Target, a DUF2442 domain-containing protein from an unclassified Brevundimonas: MTEIRMVEARRVRALDGYRLEIVFDDDTVGVIDLTDFVGLGEVTEPLRDPAYFRRVFVEMGTPTWPNGCNIDPINAQMTMREAGTLRAVSAAV

Starting binder, a 115-residue nanobody: QVQLQESGGGLVQAGGSLRLSCAASGSDVSLNILTWYRQAPGKQREWVATMSKGGITMYASSVEGRFTLSRDNAKNTVYLQMNSLKPEDTAVYYCNLPQDGKEYWGQGTQVTVSS

Folding the sequences together gives this model.
Amino acid sequence: MTEIRMVEARRVRALDGYRLEIVFDDDTVGVIDLTDFVGLGEVTEPLRDPAYFRRVFVEMGTPTWPNGCNIDPINAQMTMREAGTLRAVSAAV
Amino acid sequence: QVQLQESGGGLVQAGGSLRLSCAASGSDVSLNILTWYRQAPGKQREWVATMSKGGITMYASSVEGRFTLSRDNAKNTVYLQMNSLKPEDTAVYYCNLPQDGKEYWGQGTQVTVSS
Repeated sequence: MTEIRMVEARRVRALDGYRLEIVFDDDTVGVIDLTDFVGLGEVTEPLRDPAYFRRVFVEMGTPTWPNGCNIDPINAQMTMREAGTLRAVSAAV
Repeated sequence: QVQLQESGGGLVQAGGSLRLSCAASGSDVSLNILTWYRQAPGKQREWVATMSKGGITMYASSVEGRFTLSRDNAKNTVYLQMNSLKPEDTAVYYCNLPQDGKEYWGQGTQVTVSS
């Protein structure tokens, strides 16, 4: 059973290929692939346009697009952890 | 062939919780996209939430923070946990699974939230 951590997204950045980089408030970071959501219907159809996809932002700790669709940050971090793709953010300044 | 069966609907007071189930046969829920929609009387069907093949979940703004998707691969079932329910959540809830160029739908389960 995977431990559930109550995390929020601190920053998000759209990458090429419908990928999203998320930095979490526990100083971890990972990338998810959102290709499966592209073209599912009216709400997700705008994501197909790279210019719209790049308009992702964090609202109340949640990756969100202007039409209101949003990603569960807890689920996203858990998925990255299970896939072995979650890493620590470097603290070098 | 592919069949979807929703369950878990009912009558609940505002602020309450329900867990909906979408049990699949003829398809593996862990290998497919699964979406919940809802439809209130006299309104168009509304997208609620989707789970990708990789398990990433995305939600409509109207349910953000209140609804949570999960799945149980052993039971071939996807769940929609609905918390902090409001009267405006009253609708028939449908699950949907696209496979091989076709979309499969369940029969729907009624959710009624009273004030």

The target site combined a nonpolar patch (Ile32, Phe37, Leu40, Trp65, Ile71) with polar neighbours (Asp36, Asn70, Asp72, Asn75). The nanobody met it mainly through CDR2, with help from CDR1 and the framework. Numbering is sequential along each chain, without an antibody scheme. All structures and outcomes here were computed, and none was measured. Each round modified the best design so far, called the reference, and each swap names a binder residue.

Round 1 made Tyr59→Trp in CDR2. The tyrosine's backbone hydrogen-bonded to target Asn70, and the residue lay against target Asp72. The Trp form was predicted to perform far worse than the reference. No reliable pose emerged, so poor accommodation of the larger ring was only a possible explanation.

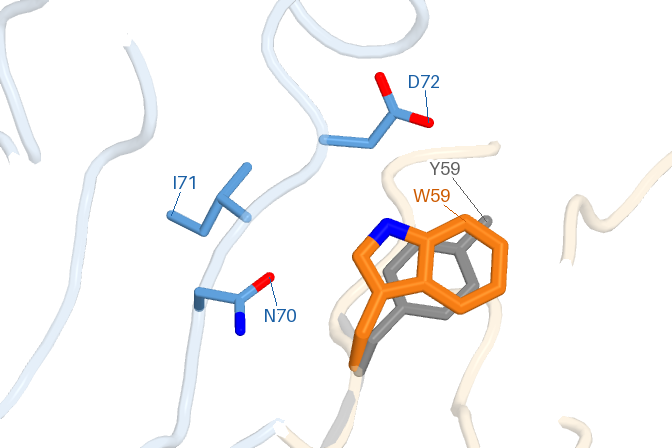
Tyr59→Trp near target Asn70, Ile71 and Asp72, with the old side chain gray, the new one orange and target residues blue. In every panel, a dashed line is a polar contact in that particular model; the text goes by what most predictions agree on, which may be fewer bonds.

Round 2 made Ile56→Val, at a CDR2 residue nestled against target Ile32, Phe37 and Thr79. The variant was a weaker predicted binder than the reference. Valine kept those partners but, being one carbon smaller, probably filled the pocket less completely.

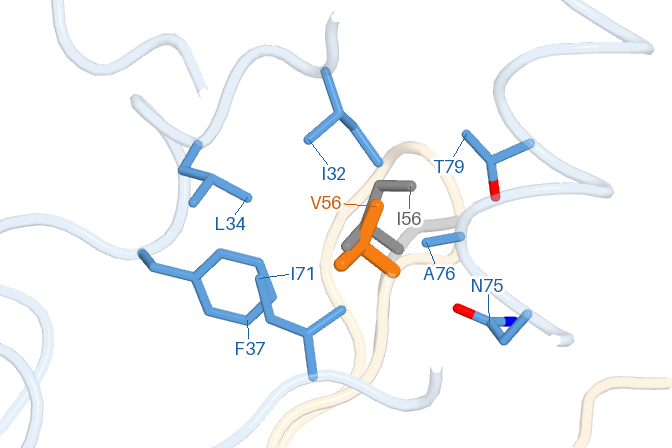
Ile56→Val among target Ile32, Phe37, Ile71 and Thr79.

Round 3 made Thr57→Val in CDR2. The threonine's backbone bonded to target Asp72 and Asn75, and its hydroxyl also bonded to Asn75. The predicted effect was stronger binding, and the variant became the reference. Valine lost the hydroxyl bond but kept the backbone bonds, while binder Ile56 reached target Ile71 and binder Tyr59 bonded to target Asp72. The similarly shaped, nonpolar side chain may have seated the segment better.

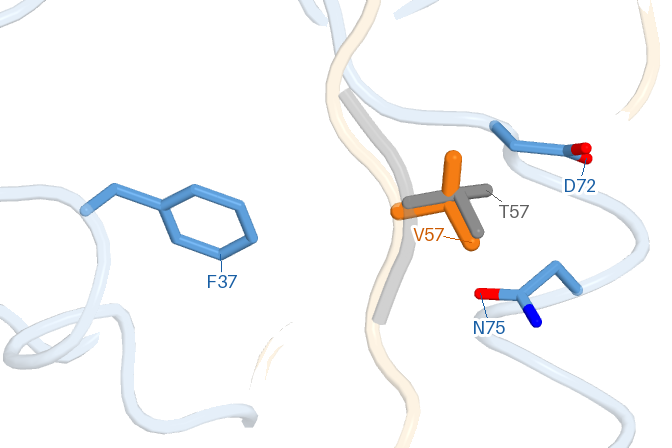
Thr57→Val beside target Phe37, Asp72 and Asn75.

Round 4 made Thr50→Val, where the CDR2 threonine rested on target Phe37 and Leu40. In the model, this form performed far worse than the reference. Valine retained Phe37 but lost Leu40. As the two side chains are similar in size, the hydroxyl may have helped position this part of the binder.

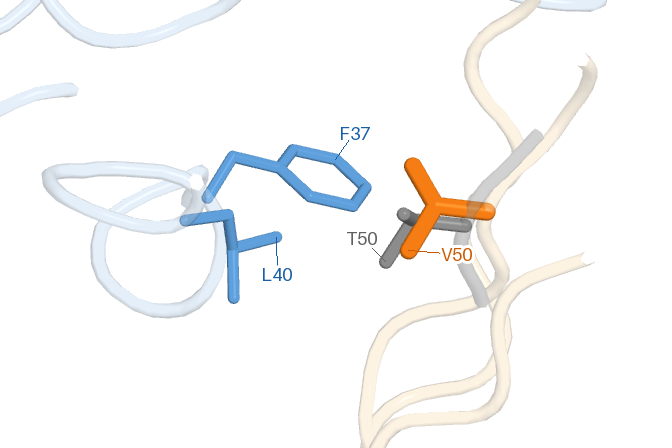
Thr50→Val beside target Phe37 and Leu40.

Round 5 combined Leu34→Met in CDR1 with Lys53→Arg in CDR2. The leucine had no lasting target contact, while the lysine held target Asp36 through a salt bridge and a backbone hydrogen bond. Set against the reference, the variant was a stronger predicted binder, and both swaps were kept. Arginine preserved the Asp36 interactions and methionine made no lasting contact. The contacts did not explain the gain, and neither swap could be credited alone.

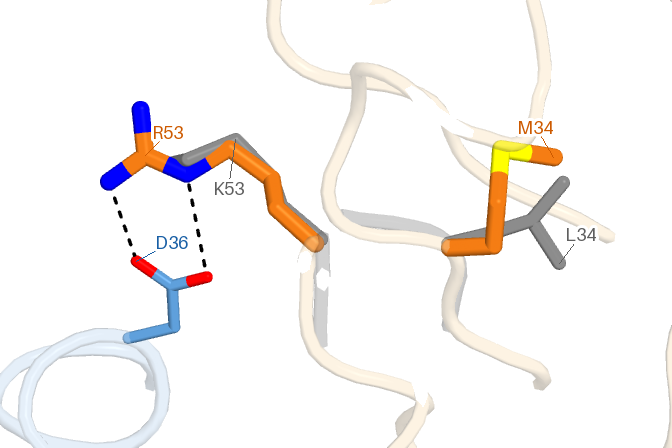
Lys53→Arg and Leu34→Met, shown with target Asp36.

Round 6 made Ile56→Leu, with the isoleucine now touching target Ile32, Phe37, Ile71, Ala76 and Thr79. Binding was expected to become much weaker. Leucine lost Ile71 and Thr79, and binder Tyr59 and Glu64 lost hydrogen bonds to target Asp72 and Asn70, respectively. The pocket apparently depended on branching pattern as well as volume.

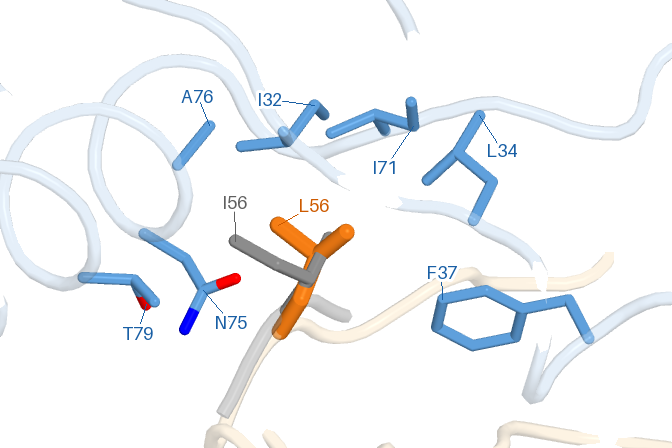
Ile56→Leu among target Ile32, Phe37, Ile71, Ala76 and Thr79.

Round 7 paired Thr50→Leu with Gly54→Asn in CDR2. The threonine lay on target Phe37 and Leu40, and the glycine only grazed target Asp36 and Thr79. The computed performance fell far below the reference. Leucine kept both partners, asparagine stayed marginal, and binder Trp47 lost contact with target Thr44. Added bulk at either position could have been responsible.

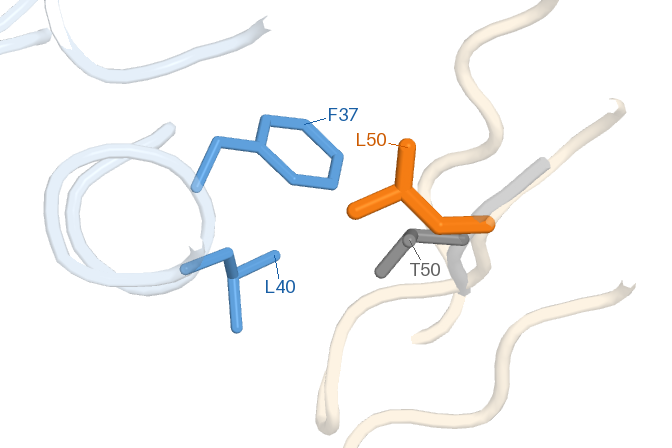
Thr50→Leu beside target Phe37 and Leu40.

Round 8 made Tyr59→Arg. The tyrosine bonded to target Asn70 through its backbone and to target Asp72 through its side chain. The variant was modelled as a stronger binder and became the reference. Arginine kept the backbone bonds and still lay against Asp72, but its side chain bonded to Asn70. Binder Thr68 gained a bond to Asp72, while binder Glu64 lost its bond to Asn70. A flexible, positive side chain plausibly suited this polar, acidic edge.

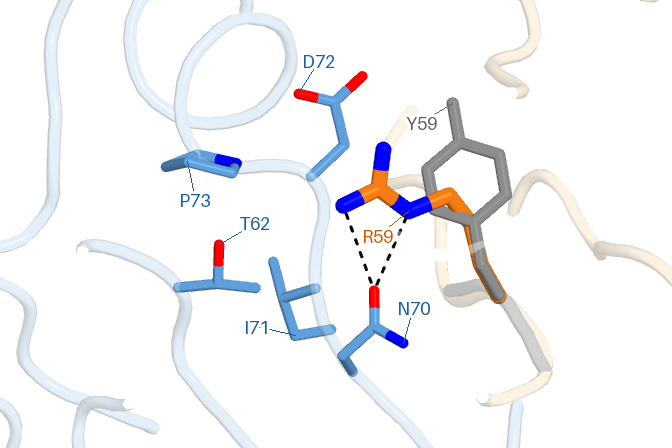
Tyr59→Arg near target Thr62, Asn70 and Asp72.

Round 9 made Thr50→Leu alone, again over target Phe37 and Leu40. The predicted effect was weaker binding. Leucine touched both residues, so the contacts offered no explanation. As with valine, loss of the small polar side chain may have mattered.

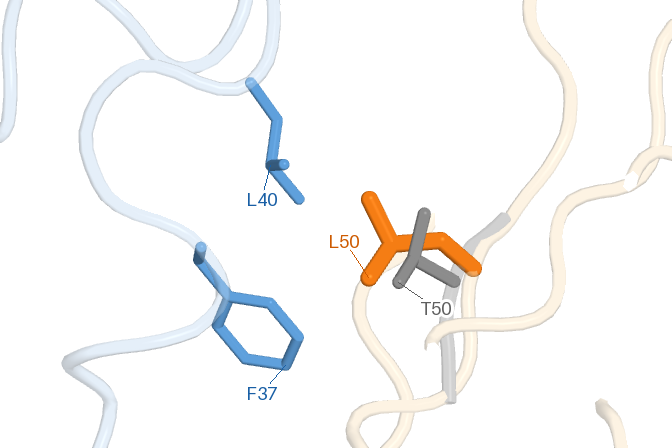
Thr50→Leu with target Phe37 and Leu40.

Round 10 combined Ile33→Tyr in CDR1 with Gly55→Lys in CDR2. The isoleucine touched target Asp36 and Leu40, and the glycine's backbone bonded to target Asn75. This form was predicted to perform worse than the reference. Those contacts survived, and lysine added a salt bridge to target Glu82. A bulky ring or the loss of glycine's flexibility may have outweighed it.

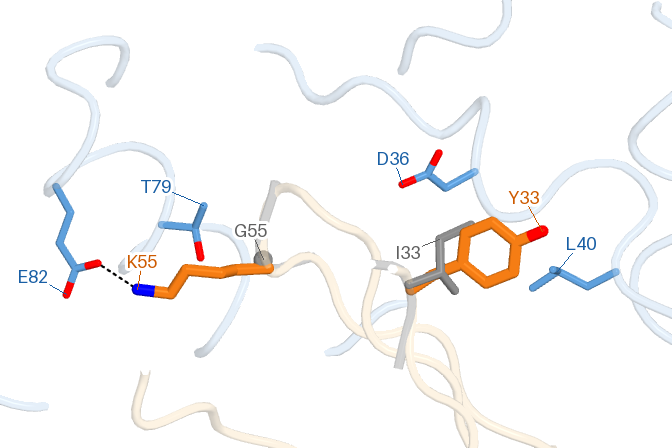
Gly55→Lys and Ile33→Tyr with target Asp36, Leu40, Thr79 and Glu82.

Round 11 made Gly54→Ser, at the glycine that skimmed target Asp36 and Thr79. The variant was a roughly equivalent predicted binder, and the reference stood. Serine only brushed Thr79, suggesting that this peripheral position tolerated a small side chain without profiting from it.

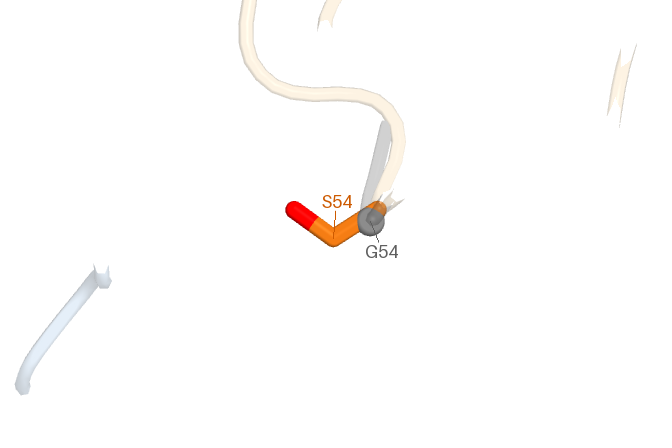
Gly54→Ser, with no target residue near enough to be drawn.

Round 12 paired Thr50→Lys with Arg53→Asp, replacing the threonine on target Phe37 and Leu40 and the arginine bridged to target Asp36. The modelled effect was much weaker binding. The pose shifted, lysine found no stable partner, the salt bridge vanished, and binder Trp47 left target Val43 and Cys69. A charge at the nonpolar patch and an acid facing Asp36 were both plausible causes.

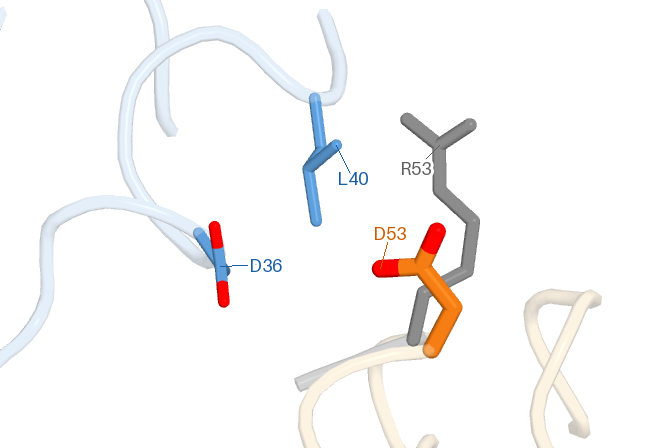
Arg53→Asp near target Asp36 and Leu40, with the old binder laid onto the new pose.

Round 13 combined Val57→Tyr with Arg59→Ser. The valine sat against target Asp72 and Asn75, and the arginine engaged target Asn70 and Asp72. Predicted performance was far worse than the reference. Tyrosine bonded to Asp72 through its side chain, but the backbone pairing there disappeared. Serine kept the Asn70 bonds without reaching Asp72, and binder Ile56 lost target Ile71. Either swap could have unsettled the segment.

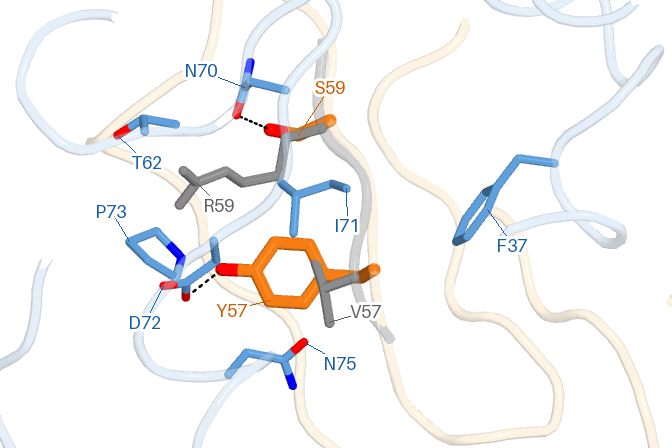
Val57→Tyr and Arg59→Ser along target Asn70, Ile71, Asp72 and Asn75.

Round 14 made Ile56→Lys in the pocket formed by target Ile32, Phe37, Ile71, Ala76 and Thr79. The variant was a far weaker predicted binder. Lysine bonded to the backbone of target Asp33 but gave up Ile71, Ala76 and Thr79. A long, charged chain probably could not replace compact hydrophobic packing.

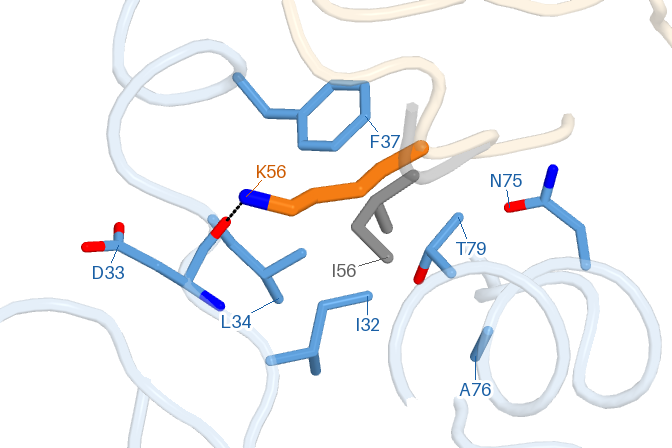
Ile56→Lys near target Ile32, Asp33, Phe37, Ala76 and Thr79.

Round 15 paired Ile33→Pro with Arg59→Tyr. The isoleucine touched target Asp36 and Leu40, and the arginine touched target Asn70 and Asp72. Binding was predicted to weaken greatly. Proline left Asp36 and hardly reached Leu40, while tyrosine bonded to Asp72 and binder Thr68 ceased to. The reversion undid an earlier gain, and proline may have added to the cost by withdrawing CDR1 support.

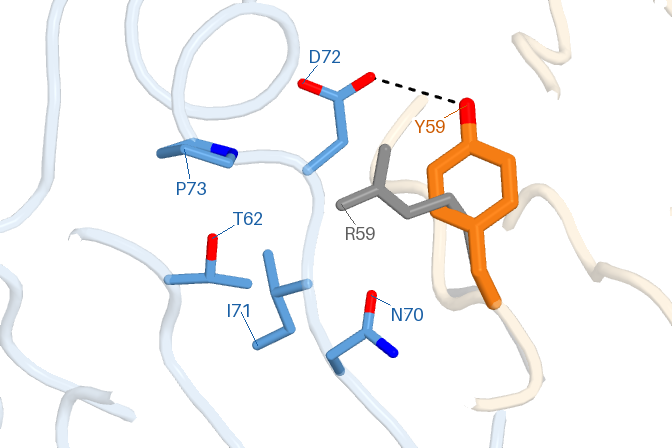
Arg59→Tyr near target Thr62, Asn70 and Asp72.

Round 16 combined Ser52→Glu with Met58→Thr in CDR2. The serine lay against target Asp36 and Phe37, and the methionine against target Phe37, Leu47, Trp65, Cys69 and Ile71. This form performed far worse than the reference in the prediction. The pose moved, glutamate traded Asp36 for target Leu40, and threonine touched only target Asn70. Charge repulsion and an emptied hydrophobic pocket were both likely, but could not be separated.

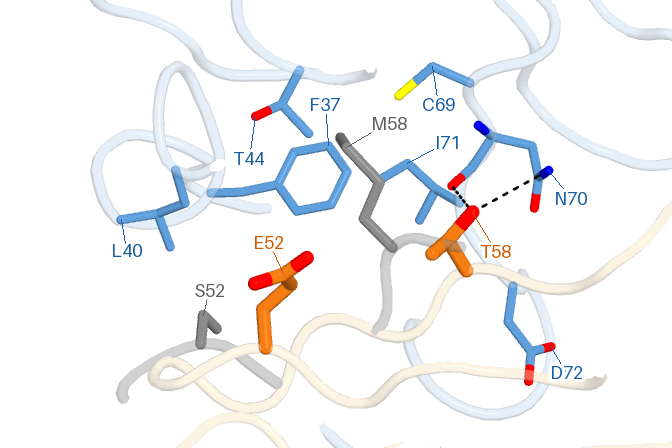
Met58→Thr and Ser52→Glu near target Phe37, Leu40, Cys69, Asn70 and Ile71.

The best design came from round 8 and carried Leu34→Met, Lys53→Arg, Thr57→Val and Tyr59→Arg. It was predicted to bind far better than the start, with a confidently modelled interface.

Final binder: QVQLQESGGGLVQAGGSLRLSCAASGSDVSLNIMTWYRQAPGKQREWVATMSRGGIVMRASSVEGRFTLSRDNAKNTVYLQMNSLKPEDTAVYYCNLPQDGKEYWGQGTQVTVSS

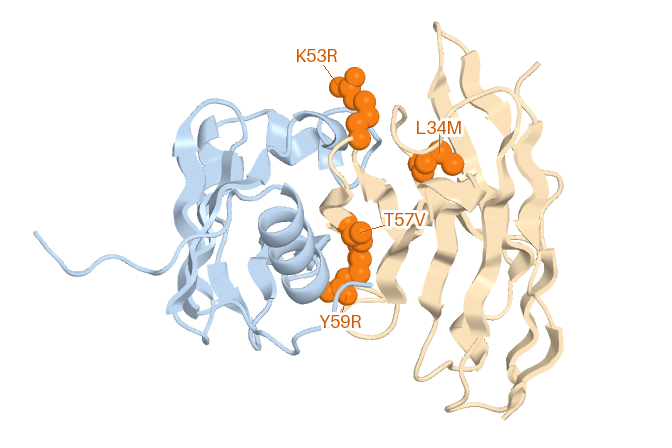
The final complex, with the target pale blue, the binder pale orange and side chains differing from the start as orange spheres.

Overall, the predictions favored a CDR2 that filled the nonpolar patch around target Phe37 while pairing its backbone with target Asn70 and Asp72. On the binder, position 56 needed isoleucine, position 50 preferred threonine, and positions 57 and 59 did best with valine and arginine. The favored design also kept a long hydrophobic Met58, a positive residue at 53 facing target Asp36, a small Ser52 and a nonpolar Ile33, although these were changed only in pairs. The predictions argued against reshaping or charging position 56, making position 50 more hydrophobic and placing tryptophan at 59. Less directly, they disfavored acids near target Asp36 and new polar contacts gained at the expense of packing or backbone bonds.